# Antibody Fv variants against a Planctomycetales anti-sigma factor antagonist

Target, an anti-sigma factor antagonist from Planctomycetales (possibly a single domain): MSQKNRDVLVVYVNEPKLLDERVIGETAEELLKLVERAEKRMLLVNFQHVRFMSSAMLGKLVSLYKNCQKQKVNLKFSNVQKEIAEIFKITGMDKIFKIYGDENQALLAFEKDGWGI

Starting Fv, with each chain numbered sequentially: VH: EVQLQESGPSLVKPSQTLSLTCSVTGDSVTRFASSWIRKFPGNKLEYMGYISFSGRTYYHPSLKSRISITRDTSKNQYYLQLNSVTTEDTATYYCARGSQMYWGQGTSVTVSS VL: DIVLTQSPATLSVTPGDSVSLSCRASQSIDDQLHWYQQKSHESPRLLIKYANTLMSGIPSRFSGSGSGTDFTLSINSVETEDFGMYFCQQTYTRIDTFGGGTKLEIK

Computed backbone of the complex, before any changes:
Amino acid sequence: MSQKNRDVLVVYVNEPKLLDERVIGETAEELLKLVERAEKRMLLVNFQHVRFMSSAMLGKLVSLYKNCQKQKVNLKFSNVQKEIAEIFKITGMDKIFKIYGDENQALLAFEKDGWGI
Amino acid sequence: EVQLQESGPSLVKPSQTLSLTCSVTGDSVTRFASSWIRKFPGNKLEYMGYISFSGRTYYHPSLKSRISITRDTSKNQYYLQLNSVTTEDTATYYCARGSQMYWGQGTSVTVSS
Amino acid sequence: DIVLTQSPATLSVTPGDSVSLSCRASQSIDDQLHWYQQKSHESPRLLIKYANTLMSGIPSRFSGSGSGTDFTLSINSVETEDFGMYFCQQTYTRIDTFGGGTKLEIK
Repeated sequence: MSQKNRDVLVVYVNEPKLLDERVIGETAEELLKLVERAEKRMLLVNFQHVRFMSSAMLGKLVSLYKNCQKQKVNLKFSNVQKEIAEIFKITGMDKIFKIYGDENQALLAFEKDGWGI
Repeated sequence: EVQLQESGPSLVKPSQTLSLTCSVTGDSVTRFASSWIRKFPGNKLEYMGYISFSGRTYYHPSLKSRISITRDTSKNQYYLQLNSVTTEDTATYYCARGSQMYWGQGTSVTVSS
Repeated sequence: DIVLTQSPATLSVTPGDSVSLSCRASQSIDDQLHWYQQKSHESPRLLIKYANTLMSGIPSRFSGSGSGTDFTLSINSVETEDFGMYFCQQTYTRIDTFGGGTKLEIK
């Protein structure tokens, strides 16, 4: 994973295939550590490089969201490819997470924070 | 429970500066963007601008030369200044936080000689 | 500037009727369209966020649909408390814009 440090902690998931249990576990663990490093309590996870994601990874994202709620960190997702976005819709995850079409839309939402905190 | 309350004059003379205060309770003024919205006679709404959580300001292009939005974090308040008002600035002014979540009750301002 | 065009300007109905209010954006705004109700002498009340998400405490007879440029607020079986003004708002751009409103009035 790579990240950009400013008002919003932006994290890029660089694993194209979040399918293997070890990769999923390592990715989820890294994301959980970054919740504590979000000094301004704003965390954006950008999925532009992710092409495949299993249901096990979706479960980890729900756990991440709940951890962010507990720590009062505003979590947003962006750049989810169409196939993955459809999975979010079918499973109802789009009602748990607000997912933005691109990074700039998510960053604008953080500035104004229309909901989710 | 987050609450917002506008305060300020109800009558301002043309060419003067309109100054309004939004008092925020139930949350910190620095957690979300703090915005001003006005409703003209005839029910037209205009988003005037906001001050972001980090203190950056963004204004409607038509107001950019005469608007200022500031905040005082110690008082948990934020402010609108609108310079050089005309009768066209007669409106109900609302403070609002977040894009859609919380609105004050509104304060009616008339600009008249 | 993104222009939001609401239609009709006025909608006269009898309680019990079902109605649809239209909001059209001058360019795609994805799902970043929100619906408000405003009754006389009150602040706007958020009904629907992000095109179709009903706010807590809003009656289930309200629903929203659409994406891109064409959005609809639907009210099944209008009640007397529903009469008033309805506005759409977009948050796709840094400075929001509002539609001109639809007045829902008793026939």

All structures and outcomes below are computed predictions, and none has been measured in the laboratory.

## The heavy-chain CDR-H2 loop

Heavy-chain S52H is predicted to impair binding severely. The original serine only grazes target Glu111, and with histidine the complex can no longer be modelled reliably. The imidazole ring may be too bulky for this position.

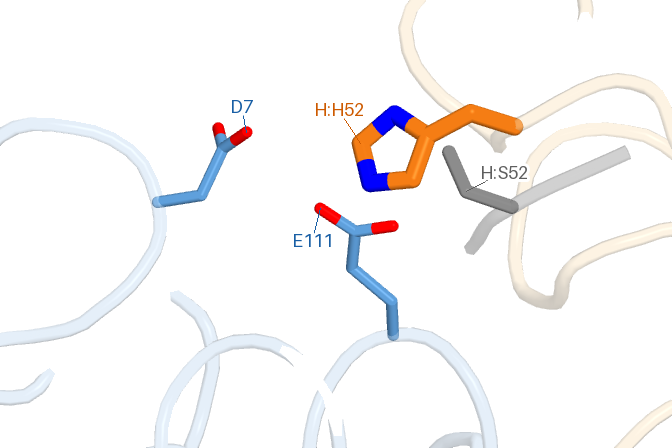
Heavy-chain S52H with target Asp7 and Glu111, showing the old side chain in gray, the new one in orange and target residues in blue. Dashes in these pictures mark polar contacts in a single prediction; only those that persist from model to model count as bonds in the text.

With heavy-chain S52G, predicted binding is weaker than for the starting design. Glycine, like serine, makes only marginal contact with target Glu111. Heavy-chain Arg31 and Ser54 gain hydrogen bonds, but light-chain Arg94 loses its salt bridge to target Glu111 and its backbone hydrogen bond to target Lys112. A more flexible loop may disturb this neighboring network.

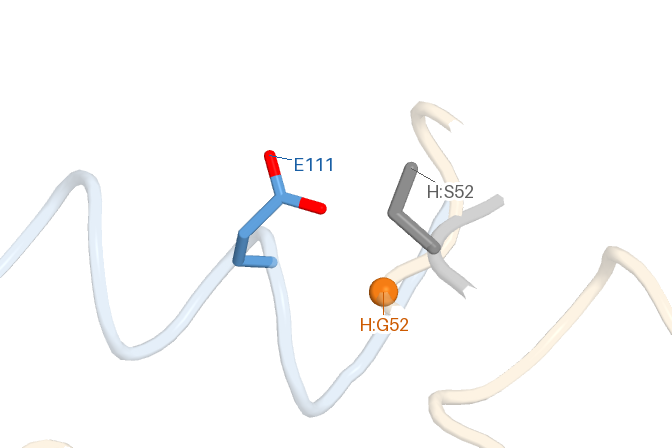
Heavy-chain S52G beside target Glu111.

Heavy-chain F53Y is predicted to improve binding. Phenylalanine rests against target Met42 and Glu111. Tyrosine keeps those contacts, extends its packing to Gly114 and Trp115, and hydrogen-bonds to Asp7. The hydroxyl probably helps by reaching a polar partner while the ring still covers the nonpolar surface. This variant becomes the running best.

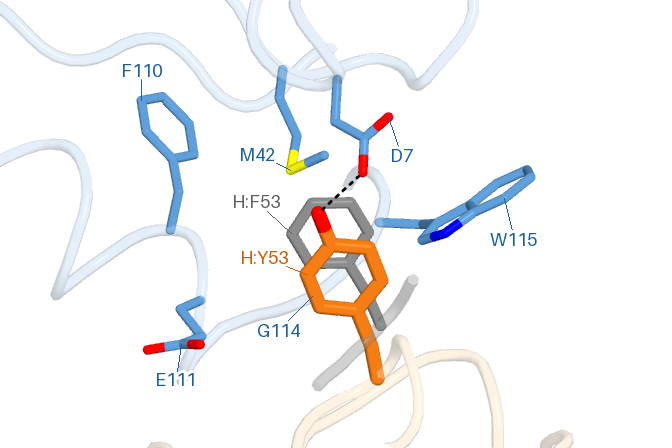
Heavy-chain F53Y among target Asp7, Met42, Glu111, Gly114 and Trp115.

## CDR-H3 and the light-chain loops

Heavy-chain S99E, in CDR-H3, lowers predicted affinity relative to the running best. Serine lightly brushes target Lys112 and Asp113, whereas glutamate lies against Asp113 and brings two negative charges together. In this background, repulsion may outweigh the added packing.

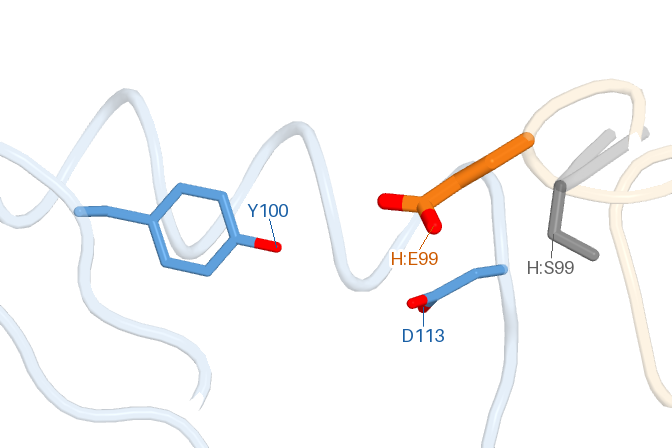
Heavy-chain S99E near target Tyr100 and Asp113.

Predicted binding is weaker with light-chain Y92L, in CDR-L3. Tyrosine packs against target Gln105 and hydrogen-bonds to it through the backbone. Leucine retains only the packing, and light-chain Gln32 also loses its hydrogen bond to Gln105, although heavy-chain Tyr50 gains contact with target Glu111. The flat aromatic ring may help align the polar groups around Gln105.

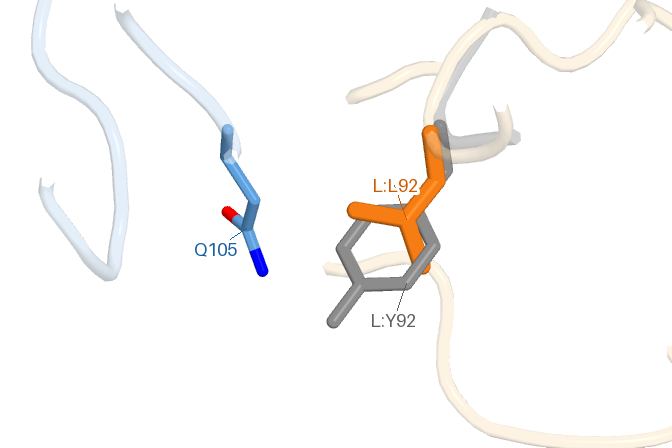
Light-chain Y92L beside target Gln105.

Light-chain T53Q, in CDR-L2, leaves predicted affinity essentially unchanged. Threonine scarcely reaches target Lys95, while the longer glutamine packs against it and hydrogen-bonds to the backbone of Asp94. A backbone hydrogen bond also forms between heavy-chain Ser99 and target Lys112. These added contacts bring no evident benefit, and the running best still carries F53Y alone.

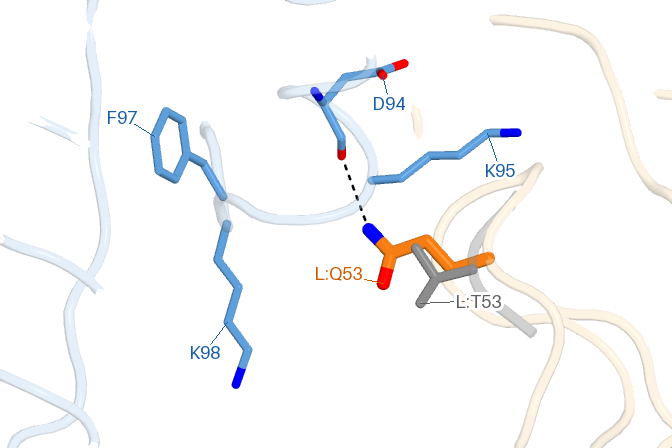
Light-chain T53Q with target Asp94, Lys95, Phe97 and Lys98.

Heavy-chain S52H + G98L with light-chain K49W + R94Y is predicted to impair binding severely. In the running best, heavy-chain Ser52 lies against target Glu111 and Gly98 skims target Lys112. Light-chain Lys49 sits near target Lys98, and Arg94 engages target Leu108, Glu111 and Lys112. The variant yields no reliable bound structure. S52H had this effect alone and may suffice to explain it, so the other substitutions cannot be judged.

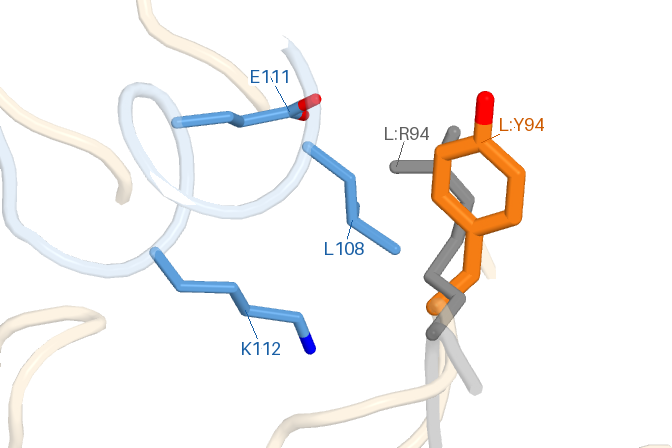
Light-chain R94Y with target Leu108, Glu111 and Lys112.

For light-chain R94N, predicted affinity is much lower. Asparagine still packs against target Leu108 but loses arginine's salt bridge to Glu111 and backbone hydrogen bond to Lys112. Heavy-chain Tyr58 also releases Glu111, and light-chain Thr93 releases Lys112. New hydrogen bonds from heavy-chain Ser52 and Ser54 to Glu111 do not compensate, suggesting that a long, positive side chain organizes this region.

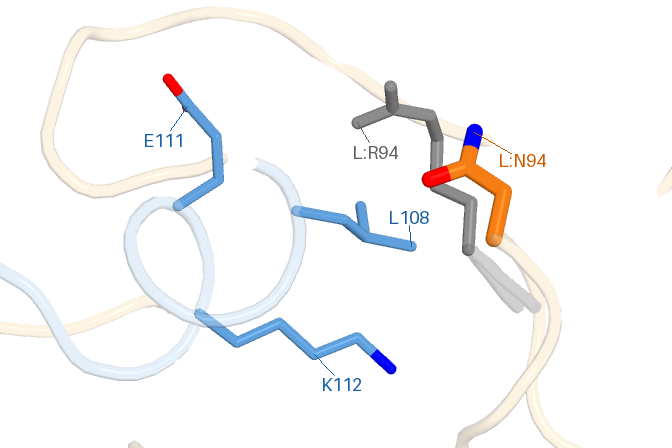
Light-chain R94N with target Leu108, Glu111 and Lys112.

## Loops across both chains

Heavy-chain S99E + M101E with light-chain D31N + T53Q gives stronger predicted binding. Heavy-chain Glu99 again lies against the like-charged target Asp113, and position 101 has no persistent target contact before or after. Light-chain Asn31 just reaches target Ile99, where the aspartate had no stable contact in the running best. Light-chain Gln53 packs against target Lys95 and hydrogen-bonds to the backbones of Asp94 and Phe97.

Individually, S99E was unfavorable and T53Q neutral, so the gain may come from the other substitutions or from the combination. The contacts do not settle which. All four are carried forward in the running best.

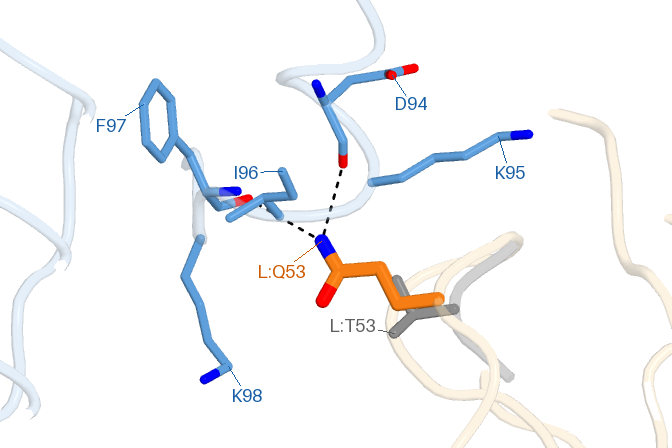
Light-chain T53Q alongside target Asp94, Lys95, Phe97 and Lys98.

Predicted binding is far weaker for heavy-chain R31V + Y50N with light-chain N52A + Y92T. Heavy-chain Val31 keeps the packing and backbone pairing with target Trp115, but lacks arginine's side-chain hydrogen bonds to the backbones of Trp115 and Ile117. Heavy-chain Asn50 gives up tyrosine's packing on target Lys112.

On the light chain, Ala52 cannot reproduce asparagine's hydrogen bond to target Asp94, and Thr92 keeps the backbone bond to target Gln105 without the packing. Every substitution shortens a side chain and removes contact, so the cost is plausibly shared.

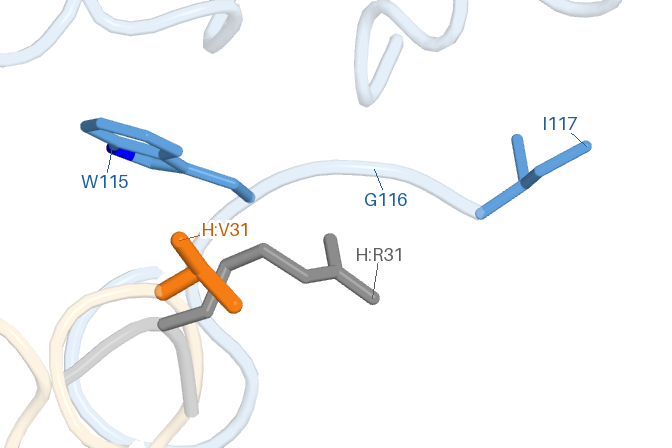
Heavy-chain R31V beside target Trp115, Gly116 and Ile117.

Heavy-chain S52A + Y53W + Y58F + G98T is predicted to impair binding substantially. Ala52 packs against target Glu111 as serine did. Trp53 keeps tyrosine's packing but exchanges the hydrogen bond to target Asp7 for bonds to the backbones of Phe110 and Glu111. Phe58 lacks the hydroxyl that bonded to Glu111, and Thr98 loses glycine's slight contact with target Lys112 and Asp113. Heavy-chain Ala33 and Tyr50 gain hydrogen bonds, while Thr30 loses its bond to target Trp115. Removing the tyrosine hydroxyls may matter, but no substitution is isolated here.

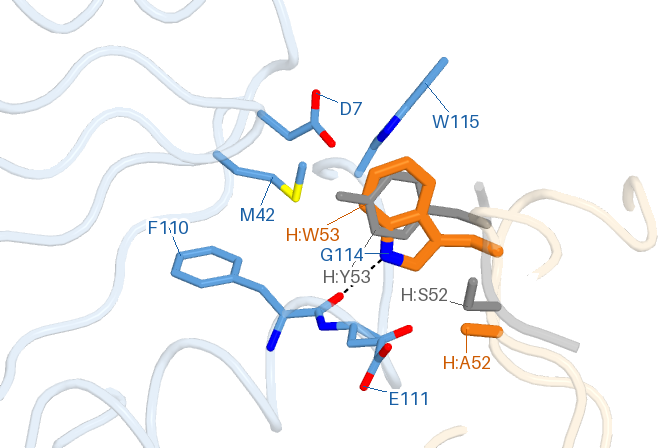
Heavy-chain Y53W + S52A with target Asp7, Met42, Phe110, Glu111 and Trp115.

Heavy-chain S52A with light-chain Q32E + N52S + T93S also has much lower predicted affinity. Heavy-chain Ala52 and light-chain Ser93 preserve their predecessors' contacts. Light-chain Glu32 still lies against target Tyr100 but loses the hydrogen bond to Gln105, and light-chain Ser52 loses the one to target Asp94. Bonds from heavy-chain Thr30 to target Trp115 and from light-chain Gln53 to target Phe97 disappear too. Loss of the amide hydrogen-bond donors is a plausible cause, although S52A cannot be excluded.

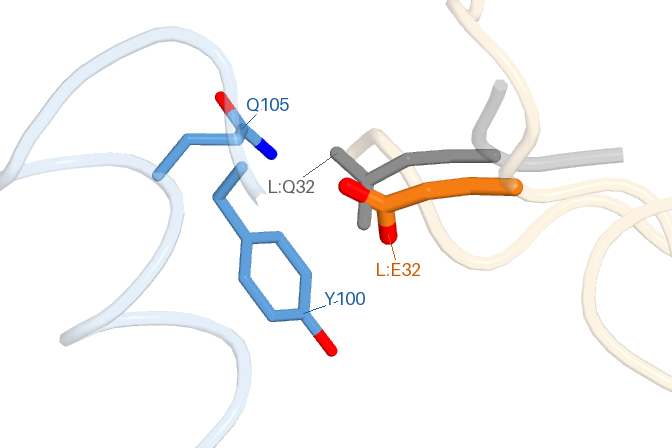
Light-chain Q32E near target Tyr100 and Gln105.

## The light-chain framework and surrounding loops

Light-chain K49S is predicted to improve binding. This framework lysine places a positive charge close to target Lys98, whereas the small, neutral serine makes only glancing contact. Relief of repulsion is a likely explanation, and heavy-chain Ala33 also gains a backbone hydrogen bond with target Asp113. The substitution joins the running best.

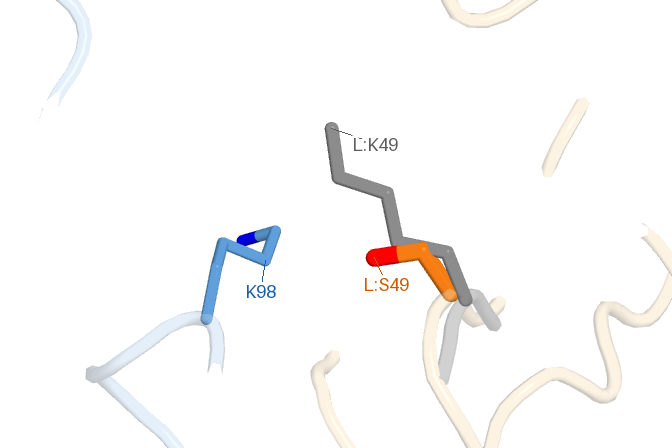
Light-chain K49S beside target Lys98.

With light-chain T93S, predicted binding is about the same. Both residues hydrogen-bond to target Lys112 through their backbone, so threonine's methyl group appears dispensable. The running best keeps threonine.

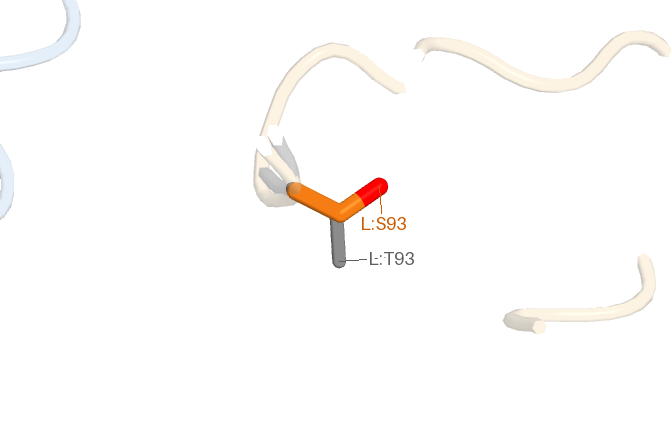
Light-chain T93S, with no target residue near enough to be drawn.

Heavy-chain S34W + E99G with light-chain S49K + T93S weakens predicted binding. Heavy-chain position 34 has no lasting target contact as either residue. Gly99 removes both the packing and the charge conflict with target Asp113, and heavy-chain Arg31 loses a hydrogen bond to the backbone of target Trp115. Light-chain Ser93 keeps its backbone bond. Restoring light-chain Lys49 reverses a favorable substitution and may contribute, although here it makes no stable contact with target Lys98.

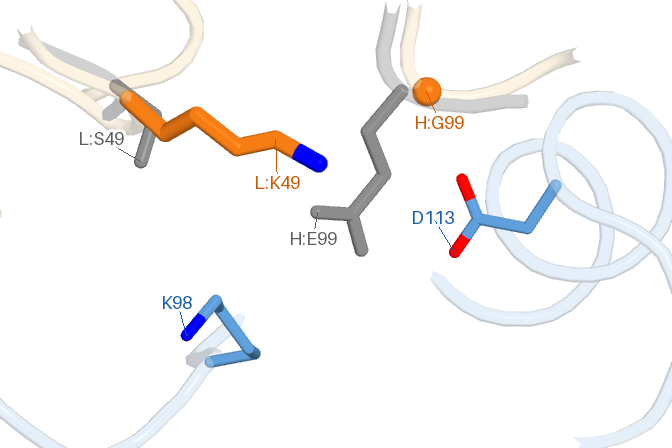
Heavy-chain E99G and light-chain S49K with target Lys98 and Asp113.

## The interface as a whole

The best design overall carries heavy-chain F53Y + S99E + M101E and light-chain D31N + K49S + T53Q. Its predicted binding is much stronger than that of the starting Fv, and its interface is modelled with confidence.

Final Fv: VH: EVQLQESGPSLVKPSQTLSLTCSVTGDSVTRFASSWIRKFPGNKLEYMGYISYSGRTYYHPSLKSRISITRDTSKNQYYLQLNSVTTEDTATYYCARGEQEYWGQGTSVTVSS VL: DIVLTQSPATLSVTPGDSVSLSCRASQSIDNQLHWYQQKSHESPRLLISYANQLMSGIPSRFSGSGSGTDFTLSINSVETEDFGMYFCQQTYTRIDTFGGGTKLEIK

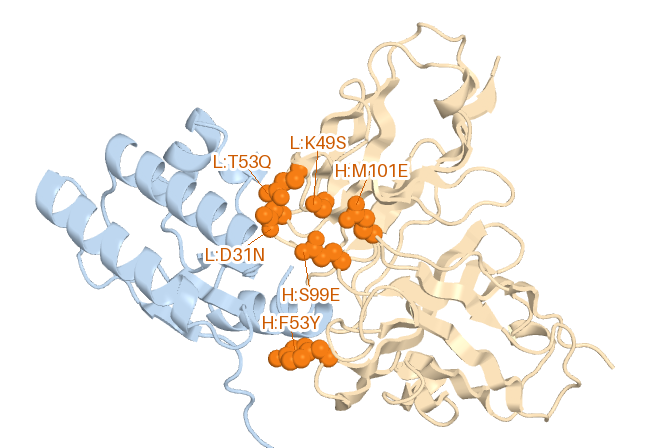
The final complex, with the target in pale blue, the binder in pale orange and side chains that differ from the start as orange spheres.

The predictions favor a binder centered on target Glu111 and Lys112. Light-chain Arg94 and Asp96 supply their respective opposite charges, while heavy-chain Tyr50 and Tyr58 add aromatic packing and hydrogen bonds. Heavy-chain position 53 suits tyrosine, which spans target Met42 and Trp115 and reaches Asp7. Serine is preferred at heavy-chain position 52 over histidine or glycine.

Around this center, the models favor tyrosine at light-chain position 92 against target Gln105 and a small, neutral residue at light-chain position 49 near target Lys98. Evidence from combined substitutions also supports keeping heavy-chain Arg31 at the target's C-terminus and the amides of light-chain Gln32 and Asn52. Light-chain position 93 accepts serine or threonine.

The clearest changes to avoid are histidine at heavy-chain position 52 and replacement of light-chain Arg94 with a short, neutral residue. Like charges across the interface also warrant caution, although heavy-chain Glu99 shows that a substitution disfavored alone can be part of a combination with higher predicted affinity.